# Side-chain substitutions at the interface of a nanobody and a DUF1822 protein

The target is a DUF1822 family protein from Cyanophyceae, or possibly a single domain of it. Its site spans strands and loops in which hydrophobic side chains lie among acidic ones.

Target sequence: MILVVAFTPENDKEMNMLVEVRPTSGQIYLPPNLQLMALDEEGAVLMEAQTRSSNNFIQLQFSGFPGECFTVKVALGNISVSENFVI

Starting nanobody (VHH): QVQLVESGGGSVQAGGSLRLSCAASGKDLSNYAFGWFRQAPGKEREGVAALYGSGGSTYYADSVKGRFTVSLDNAKNTVYLQMNSLKPEDTALYYCAAAQPRLSKRWEVEDVDYWGQGTQVTVSA

Folding the sequences together gives this model.
């Protein structure tokens, strides 16, 4: 699986974050029941998405100011990976 | 594009309860935070309560904490505001609003993408 995190200007003050999970090269679909979460600075879930049977990708979109922090968590079964970001 | 239609406003005596409803329709509803603002006569519109993103995080103004509850029925795409222990100072025009989720969990007028038309709540002493 490939995790993509993109930061683009929303306006003069804010950034838009696009967080996306894609299949590895040569695969069409993600595994089912893959969970993607964005956590806020307090560790609470801001947004989440889960794959079903035939997802080519899943994604989350949200805004923030430079200097704010968030965590991306990707989980499948009992295995999870987290990565911390600063805008 | 998102459309928001409020209902449930009315008149009630102090100490009473009301439940406001906001039916949401349009594209990509799961990409929005939904919530409520209010505007009393002669005052600026202020944030009241919101549900941030799909994760269930909430915002409440200090003046309504413990008395108001925001909730979502995903099956009906309907946001509710349960208002208990109402006071005359809760009298206002209440607006449903949709905004992109934000890390700061701000619930401010300038961040709102879509507004409802408003529903009047009047609380008599």
């Amino acid at each position: 699986m490939i995790l993509v995190v993109a930061f683009t200007p929303e306006n003069d003050k804010e950034m838009n974050m696009l967080v996306e999970v894609r299949p590895t090269s040569g695969q069409i679909y993600l595994p089912p029941n893959l969970q993607l979460m964005a956590l806020d600075e307090e560790g609470a879930v801001l947004m989440e998405a889960q794959t079903r049977s035939s997802n080519n990708f899943i994604q989350l979109q949200f805004s923030g100011f430079p200097g704010e922090c968030f965590t991306v968590k990707v989980a499948l079964g009992n295995i999870s990976v987290s990565e911390n970001f600063v805008i | 594009q998102v459309q928001l239609v409020e209902s449930g406003g009315g008149s009630v005596q102090a100490g009473g309860s009301l439940r406001l409803s906001c039916a949401a329709s349009g594209k990509d509803l799961s990409n929005y935070a939904f919530g409520w603002f209010r505007q009393a006569p002669g005052k600026e519109r202020e944030g009241v309560a919101a549900l941030y993103g799909s994760g269930g995080s909430t915002y409440y103004a200090d003046s309504v904490k413990g008395r108001f509850t925001v909730s979502l029925d995903n099956a009906k795409n309907t946001v509710y505001l349960q208002m208990n222990s109402l006071k005359p100072e809760d009298t206002a025009l209440y607006y449903c609003a949709a905004a992109q989720p934000r890390l700061s969990k701000r619930w401010e007028v300038e961040d709102v993408d879509y507004w409802g038309q408003g529903t009047q709540v009047t609380v008599s002493a």

All structures and effects come from comparing computed models, and none is measured. Numbering is sequential along each chain, and residues belong to the binder unless assigned to the target.

The starting design, which is the first running best, engages mainly through CDR3. Pro101 and Leu103 form backbone hydrogen bonds with target Ser63, while Arg102, Lys105 and Arg106 meet acidic target side chains.

## p.Ser57Pro and p.Glu108Asp

Ser57 in CDR2 hydrogen-bonds to the backbone of target Val45, whereas Glu108 has no persistent contact. With proline and aspartate in their places, predicted affinity is higher, and both are carried forward. Pro57 rests against target Val45, and Gln100 gains a hydrogen bond to target Asn16. Nonpolar packing may compensate for the lost serine bond, although neither substitution is tested alone.

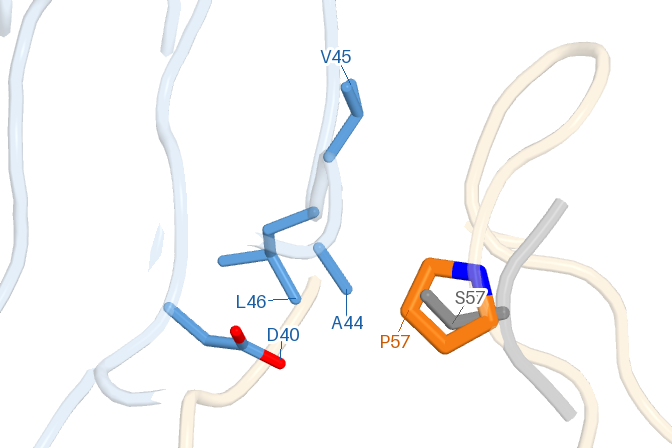
The p.Ser57Pro substitution, with the old side chain in gray, the new one in orange and target Asp40, Ala44, Val45 and Leu46 in blue. Throughout, dashed lines are the polar contacts of just the one model drawn; the text goes by what most predictions agree on, which may be fewer bonds.

## p.Arg102Asn, p.Leu103Tyr and p.Arg106Tyr

Arg102 pairs with target Glu10 and Glu14, Arg106 shares the latter, and Leu103 nestles among target residues including Leu46, Phe62 and Phe70. Replacing all three is predicted to be severely damaging. No reliable complex emerges, plausibly because charge pairing disappears while a bulkier ring crowds the leucine's site.

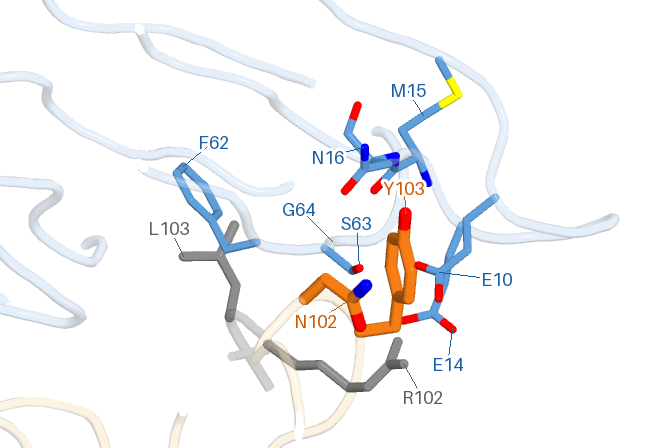
Substitutions p.Leu103Tyr and p.Arg102Asn, superimposed on the earlier pose near target Glu10, Glu14 and Phe62.

## p.Gln100Leu, p.Arg102Gln and p.Lys105Ile

Gln100 hydrogen-bonds to target Asn16 and Ser63, Arg102 pairs with target Glu10 and Glu14, and Lys105 with target Asp40. Predicted affinity is far lower for this variant, whose placement is uncertain. Removing positive charge opposite an acidic surface is a likely contributor.

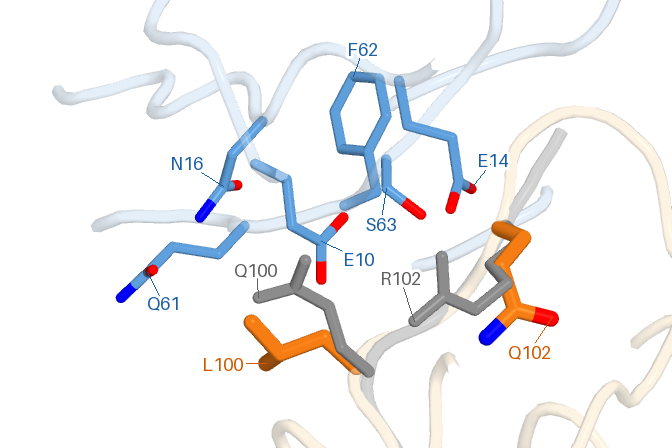
Substitutions p.Gln100Leu and p.Arg102Gln beside target Glu10, Glu14, Asn16 and Ser63.

## p.Gly53Arg, p.Pro101Leu and p.Leu103Gln

Gly53 grazes target Leu46, Pro101 lies against target Leu46 and Met47, and Leu103 occupies the hydrophobic patch around target Phe62. The combination is predicted to be highly damaging and gives no dependable pose. Losing proline may loosen the loop, and glutamine probably suits the patch poorly.

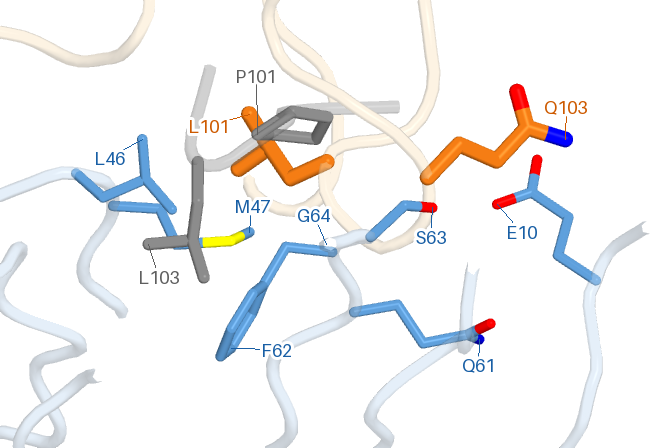
Substitutions p.Leu103Gln and p.Pro101Leu, overlaid on the earlier pose with target Leu46, Met47 and Phe62.

## p.Gln100Arg and p.Lys105Arg

Besides its hydrogen bonds, Gln100 contacts target Gln61 and Phe62, while Lys105 touches target Asp40 and Leu46. Arginine at both positions lowers predicted affinity. Arg100 nevertheless forms a salt bridge with target Glu10, and Arg105 pairs with target Asp40 and Glu42. The bond from position 100 to target Ser63 is lost and Asp111 approaches the like-charged target Glu14, which may outweigh these gains.

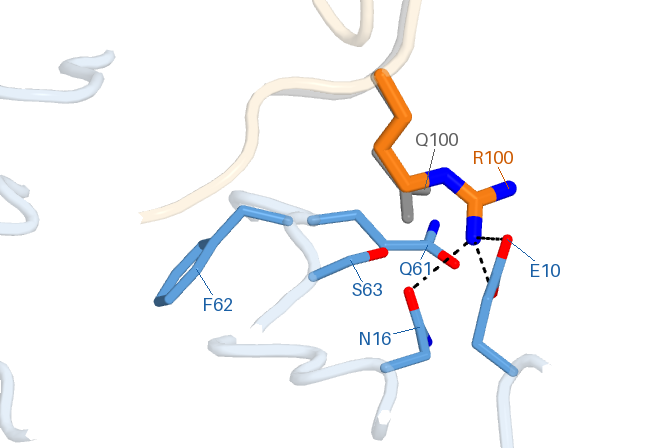
The p.Gln100Arg substitution among target Glu10, Asn16, Gln61, Phe62 and Ser63.

## p.Pro57Ser and p.Lys105Ala

This variant restores serine where Pro57 meets target Val45 and truncates the lysine paired with target Asp40. Its predicted affinity is much lower. Ser57 only brushes the target, Ala105 has no lasting contact, Tyr52 loses its packing against target Leu46, and Asp111 again nears target Glu14. A weaker hold around target Asp40 and Leu46 is the probable cost.

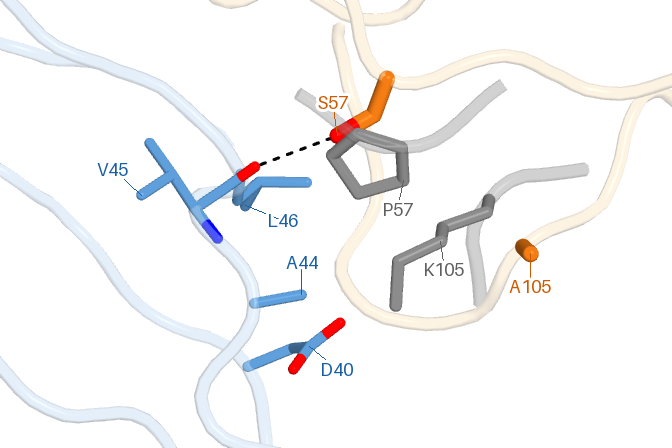
Substitutions p.Pro57Ser and p.Lys105Ala near target Asp40, Val45 and Leu46.

## p.Pro57Gly, p.Arg102Tyr and p.Leu103Met

Pro57 contacts target Val45, Arg102 the target's glutamates, and Leu103 its hydrophobic patch. Together, the substitutions are predicted to be strongly damaging. The binder cannot be placed with confidence, so the lost charge and the more flexible glycine and methionine all remain candidate causes.

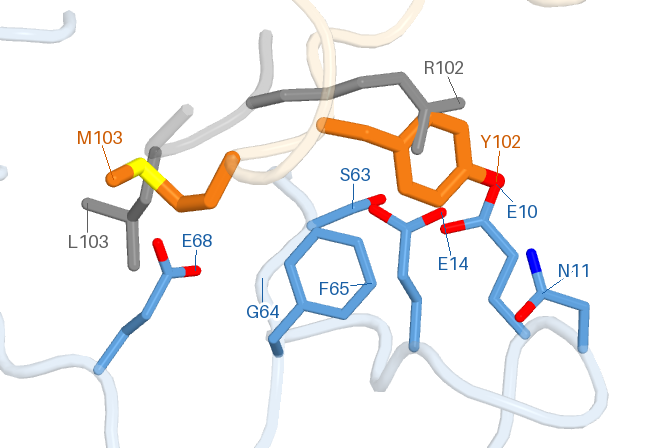
Substitutions p.Leu103Met and p.Arg102Tyr, mapped onto the earlier pose beside target Glu10, Glu14 and Ser63.

## p.Leu103Lys and p.Arg106Ser

Leu103 lies against target Phe62 and Phe70, and Arg106 pairs with target Glu14. With lysine and serine, predicted affinity is far lower and the pose is unresolved. Although acidic target residues border position 103, a charge probably fits badly beside the aromatic rings, and serine cannot preserve the salt bridge.

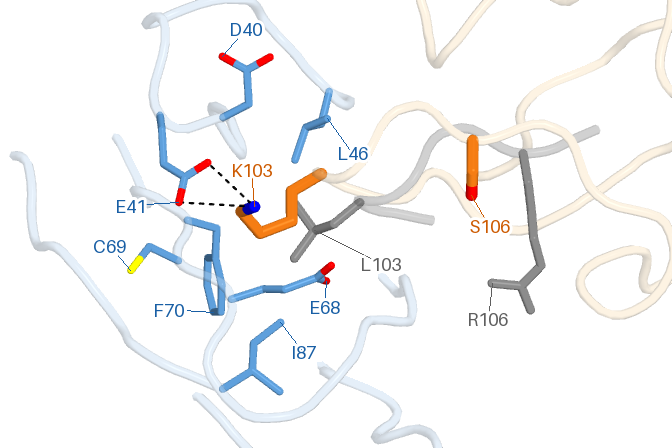
Substitutions p.Leu103Lys and p.Arg106Ser, with target Asp40, Leu46, Glu68 and Phe70.

## p.Ser30Met, p.Leu103Ile and p.Ser104Trp

Ser30 in CDR1 skims target Met47 and Glu48, and Ser104, next to the well-packed Leu103, skims target Glu68. Enlarging both serines while changing leucine to its isomer is predicted to be very damaging. No trustworthy contacts are available to explain this, though tryptophan's bulk or isoleucine's branching could distort CDR3.

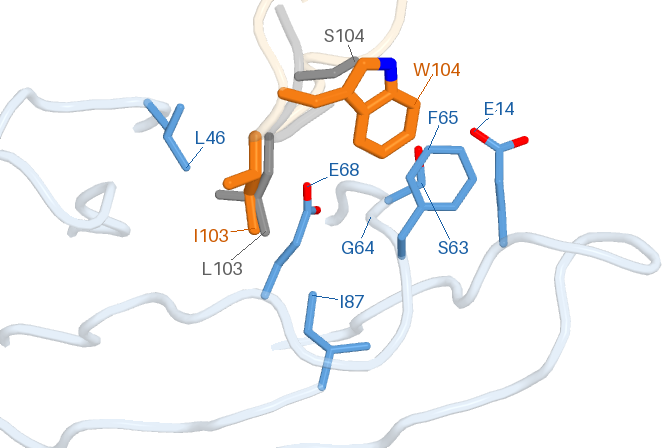
Substitutions p.Leu103Ile and p.Ser104Trp near target Leu46, Phe65 and Glu68.

## p.Ser30Trp, p.Gly56Tyr and p.Pro57Trp

Aromatic residues replace Ser30, which lightly touches target Met47 and Glu48, and Gly56 and Pro57, which respectively graze and rest against target Val45. Predicted affinity is higher, making this variant the running best.

Trp30 contacts target Ala49 and hydrogen-bonds to the backbone of target Gln59, while Asn31 engages target Met47 and Gln61. Tyr56 hydrogen-bonds to target Asp40 and covers target Ala44, Val45 and Leu46. Trp57 finds no stable partner and Lys105 disengages, suggesting that the gain comes from broader coverage at positions 30 and 56.

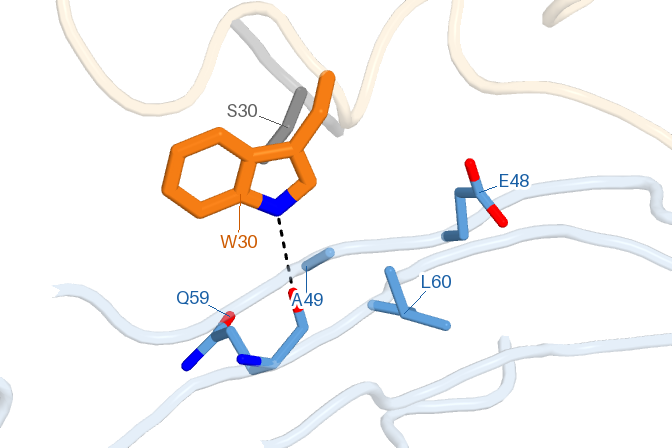
The p.Ser30Trp substitution beside target Glu48, Ala49, Gln59 and Leu60.

## p.Trp30Ser and p.Trp57Ser

Both tryptophans revert to serine, with only Trp30 having held steady contacts, to target Ala49 and Gln59. The reversion is predicted to be severely damaging. Neither serine engages, and Asn31 loses its bond to the backbone of target Gln61. This points to Trp30 as a support for this pose, without excluding an indirect role for Trp57.

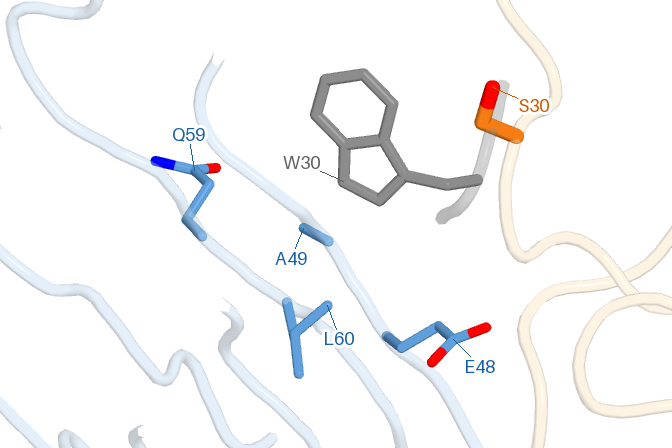
The p.Trp30Ser substitution beside target Glu48, Ala49, Gln59 and Leu60.

## p.Gly53Ile, p.Arg102Leu and p.Leu103Arg

Gly53 sits at the edge of target Leu46, Arg102 pairs with target Glu10 and Glu14, and Leu103 fills the hydrophobic patch. The variant has much lower predicted affinity and no well-defined pose. Exchanging the charged and nonpolar CDR3 residues presumably mismatches both with their surroundings.

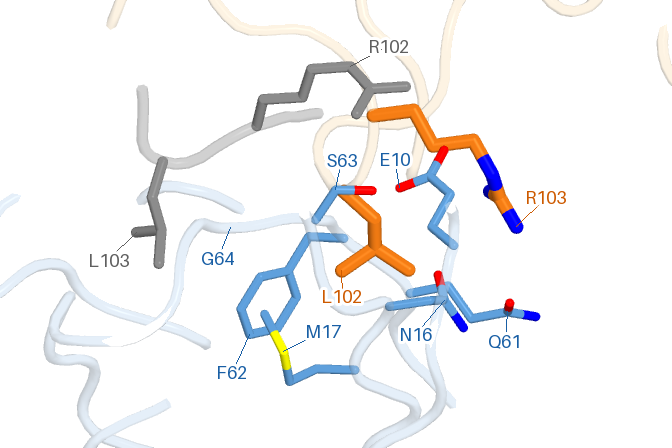
Substitutions p.Leu103Arg and p.Arg102Leu, superimposed on the earlier pose near target Glu10, Met17 and Phe62.

## p.Tyr52Leu, p.Tyr56Asp and p.Leu103Ile

All three original residues contact target Leu46, and Tyr56 and Leu103 also reach target Asp40. Predicted affinity is lower after their replacement. Ile103 retains the target's phenylalanines and its backbone bond to target Ser63, but loses target Asp40 and Leu46. Leu52 makes only glancing contact, Asp56 bonds through its backbone to target Val45, and Trp30 detaches. New CDR2 hydrogen bonds to the target backbone apparently fail to offset the reduced packing.

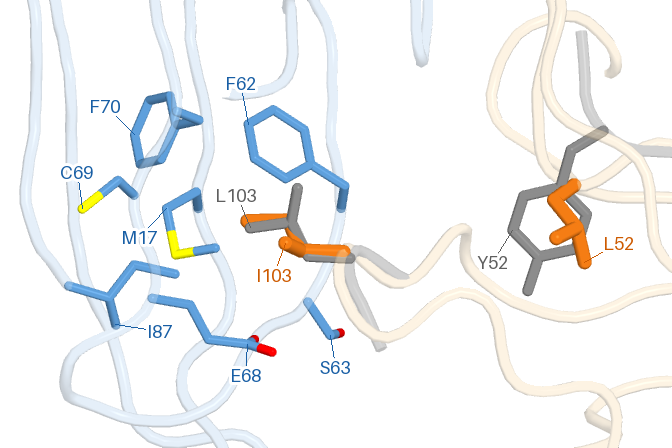
Substitutions p.Leu103Ile and p.Tyr52Leu, with target Phe62, Ser63, Glu68 and Phe70.

## p.Tyr56Gln and p.Arg106Lys

Tyr56 hydrogen-bonds to target Asp40, and Arg106 pairs with target Glu14. These substitutions are predicted to be damaging. Gln56 still reaches target Ala44 and Val45, but not target Asp40 or Leu46. Lys106 makes no sustained contact, and Arg102 loses target Glu10. Charge alone may be insufficient at position 106, where arginine offers longer reach.

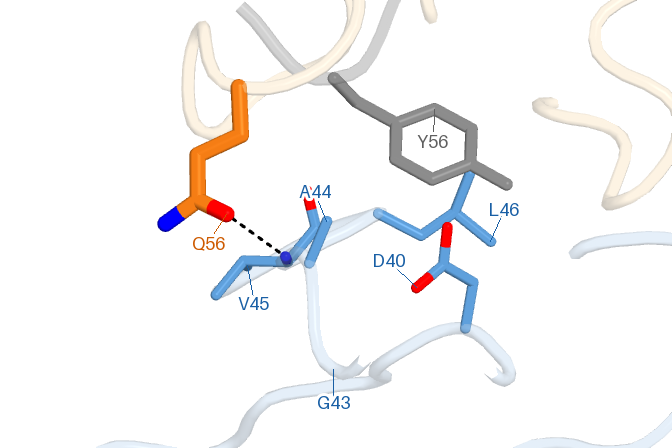
The p.Tyr56Gln substitution near target Asp40, Ala44, Val45 and Leu46.

## p.Trp30Val, p.Tyr56Lys and p.Leu103Lys

Trp30 rests on target Ala49, Tyr56 on the target segment around Val45, and Leu103 on the hydrophobic patch. Far lower predicted affinity follows their replacement, with no credible placement of the binder. The loss of aromatic surface may compound the cost of a charge at position 103.

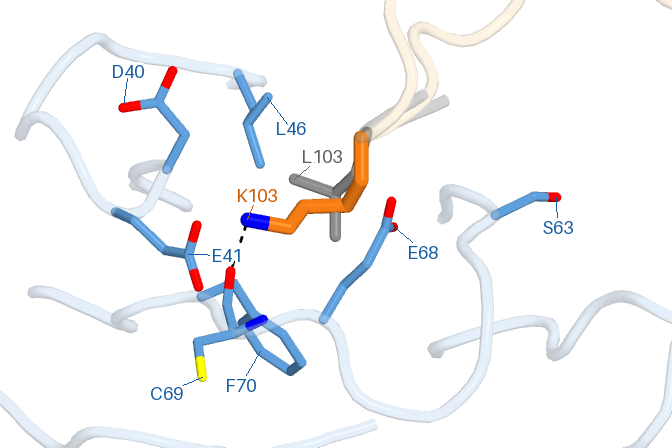
The p.Leu103Lys substitution among target Asp40, Leu46, Glu68 and Phe70.

## p.Gly53Leu, p.Tyr56His and p.Leu103His

Gly53, Tyr56 and Leu103 all adjoin target Leu46, the glycine only loosely. This set is predicted to be highly damaging, and the complex is poorly determined. Histidine may be too polar to replace Leu103, while a side chain at position 53 could disturb CDR2.

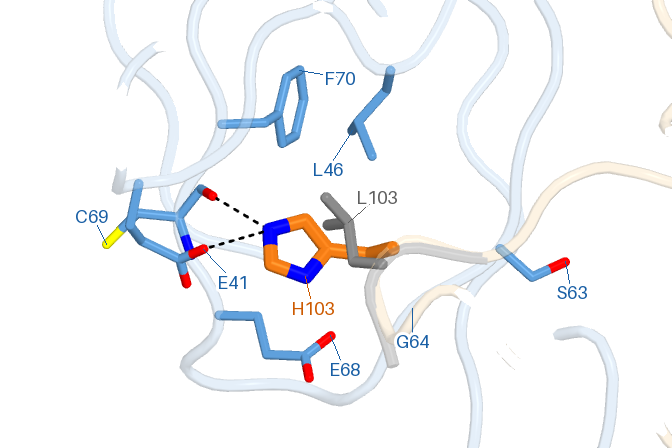
The p.Leu103His substitution near target Leu46, Ser63, Glu68 and Phe70.

## p.Tyr52Arg, p.Trp57Ser and p.Lys105Arg

In the running best, Tyr52 lies against target Leu46, while Trp57 and Lys105 lack stable partners. The substitutions are predicted to be advantageous, and all are carried forward.

Arg52 keeps the contact with target Leu46 and adds a salt bridge to target Asp40, and Arg105 pairs with target Asp40 and Glu42. Backbone hydrogen bonds join Ser57 to target Val45, and Ser54 and Gly55 to target Leu46, although Trp30 loses its contacts. Better charge matching and closer backbone pairing probably explain the gain. Since Ser57 and Arg105 each also occur in variants with lower predicted affinity, their value may depend on their neighbours.

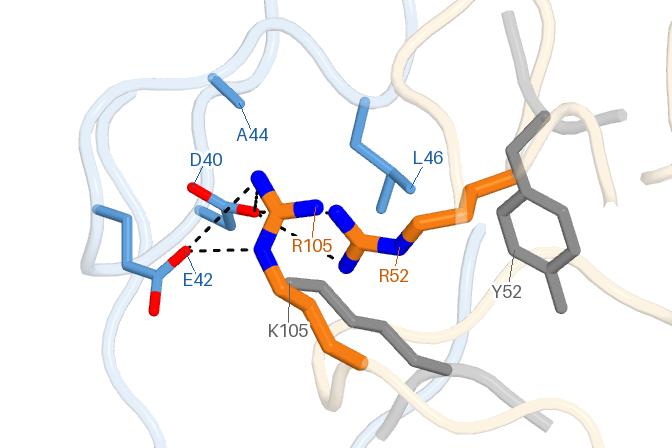
Substitutions p.Lys105Arg and p.Tyr52Arg beside target Asp40, Glu42, Ala44 and Leu46.

## p.Ser54Asn, p.Ser57Pro and p.Arg105Gly

Ser54 bonds to the backbone of target Leu46 and Glu48, and Ser57 to that of target Val45, while Arg105 pairs with target Asp40 and Glu42. Predicted affinity is much lower once they are replaced. Asn54 merely brushes target Val45, Pro57 and Gly105 are disengaged, and Gly55 and Arg106 lose their interactions. Proline, acceptable here earlier, lacks an amide hydrogen and may conflict with the new backbone pairing, while glycine forfeits the salt bridges.

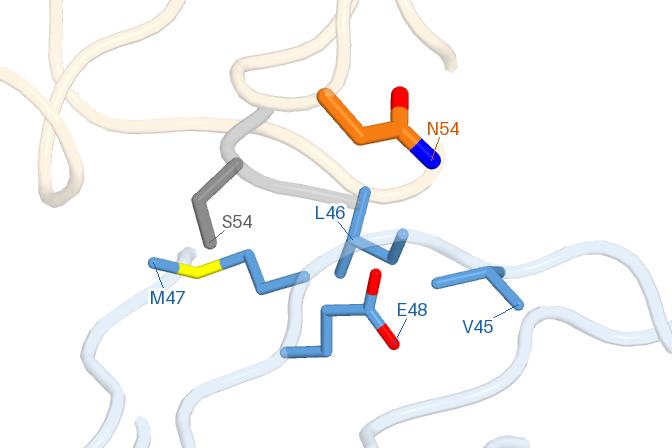
The p.Ser54Asn substitution alongside target Val45, Leu46, Met47 and Glu48.

## p.Gly53Ser, p.Arg102Tyr and p.Arg105Tyr

Gly53 grazes target Leu46 and Met47, Arg102 pairs with target Glu14, and Arg105 with target Asp40 and Glu42. The variant is predicted to be severely damaging and yields no reliable pose, probably because it withdraws positive charge from both acidic regions at once.

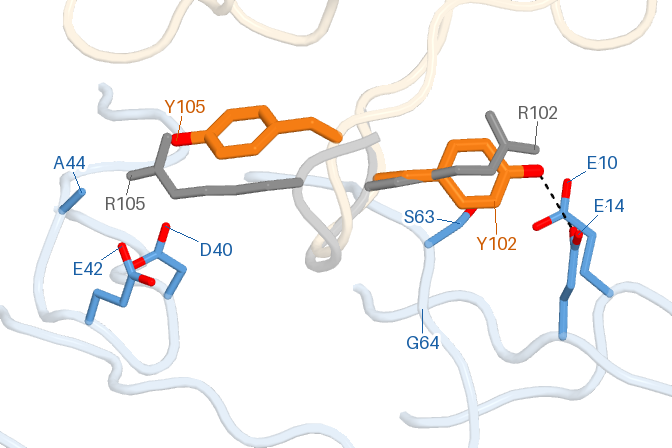
Substitutions p.Arg102Tyr and p.Arg105Tyr, with target Glu10, Glu14, Asp40 and Glu42.

## The accumulated substitutions

The overall best design carries p.Ser30Trp, p.Tyr52Arg, p.Gly56Tyr, p.Lys105Arg and p.Glu108Asp, with position 57 back at serine. Its interface is modelled confidently, and its predicted affinity is far higher than that of the starting design.

Final sequence: QVQLVESGGGSVQAGGSLRLSCAASGKDLWNYAFGWFRQAPGKEREGVAALRGSGYSTYYADSVKGRFTVSLDNAKNTVYLQMNSLKPEDTALYYCAAAQPRLSRRWDVEDVDYWGQGTQVTVSA

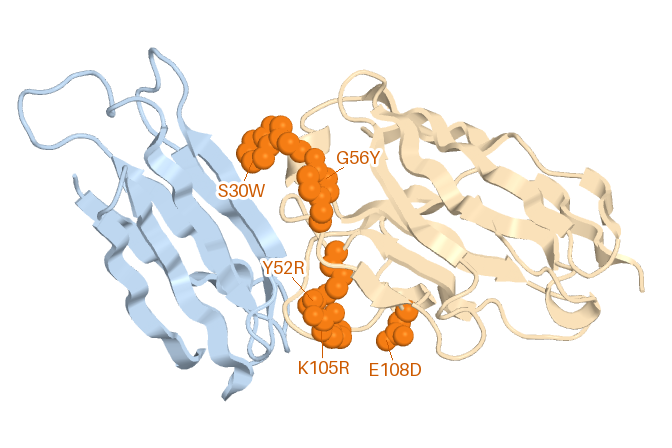
The whole final complex, with the target in pale blue, the binder in pale orange and side chains that differ from the start as orange spheres.

## What the target asks of a binder

The predictions favor a CDR3 in which Pro101 and Leu103 pair with the backbone of target Ser63 and the leucine sits against target Phe62 and Phe70. Around this anchor they favor arginines, at positions 102 and 106 for target Glu14, at 52 for target Asp40, and at 105 for target Asp40 and Glu42. In CDR2, the small residues Ser54, Gly55 and Ser57 suit backbone pairing with target Val45 and Leu46. Aromatic residues at positions 30 and 56 accompany an earlier gain, though neither is among the main final contacts.

The predictions disfavor removing positive charge at positions 102, 105 or 106, enlarging Gly53, and replacing Leu103, whether with polar, charged, aromatic or even similar aliphatic residues. Because every variant combines substitutions, these preferences are inferred from recurring patterns. Together they describe a closely fitted hydrophobic anchor, supported by backbone hydrogen bonds and flanked by long basic side chains.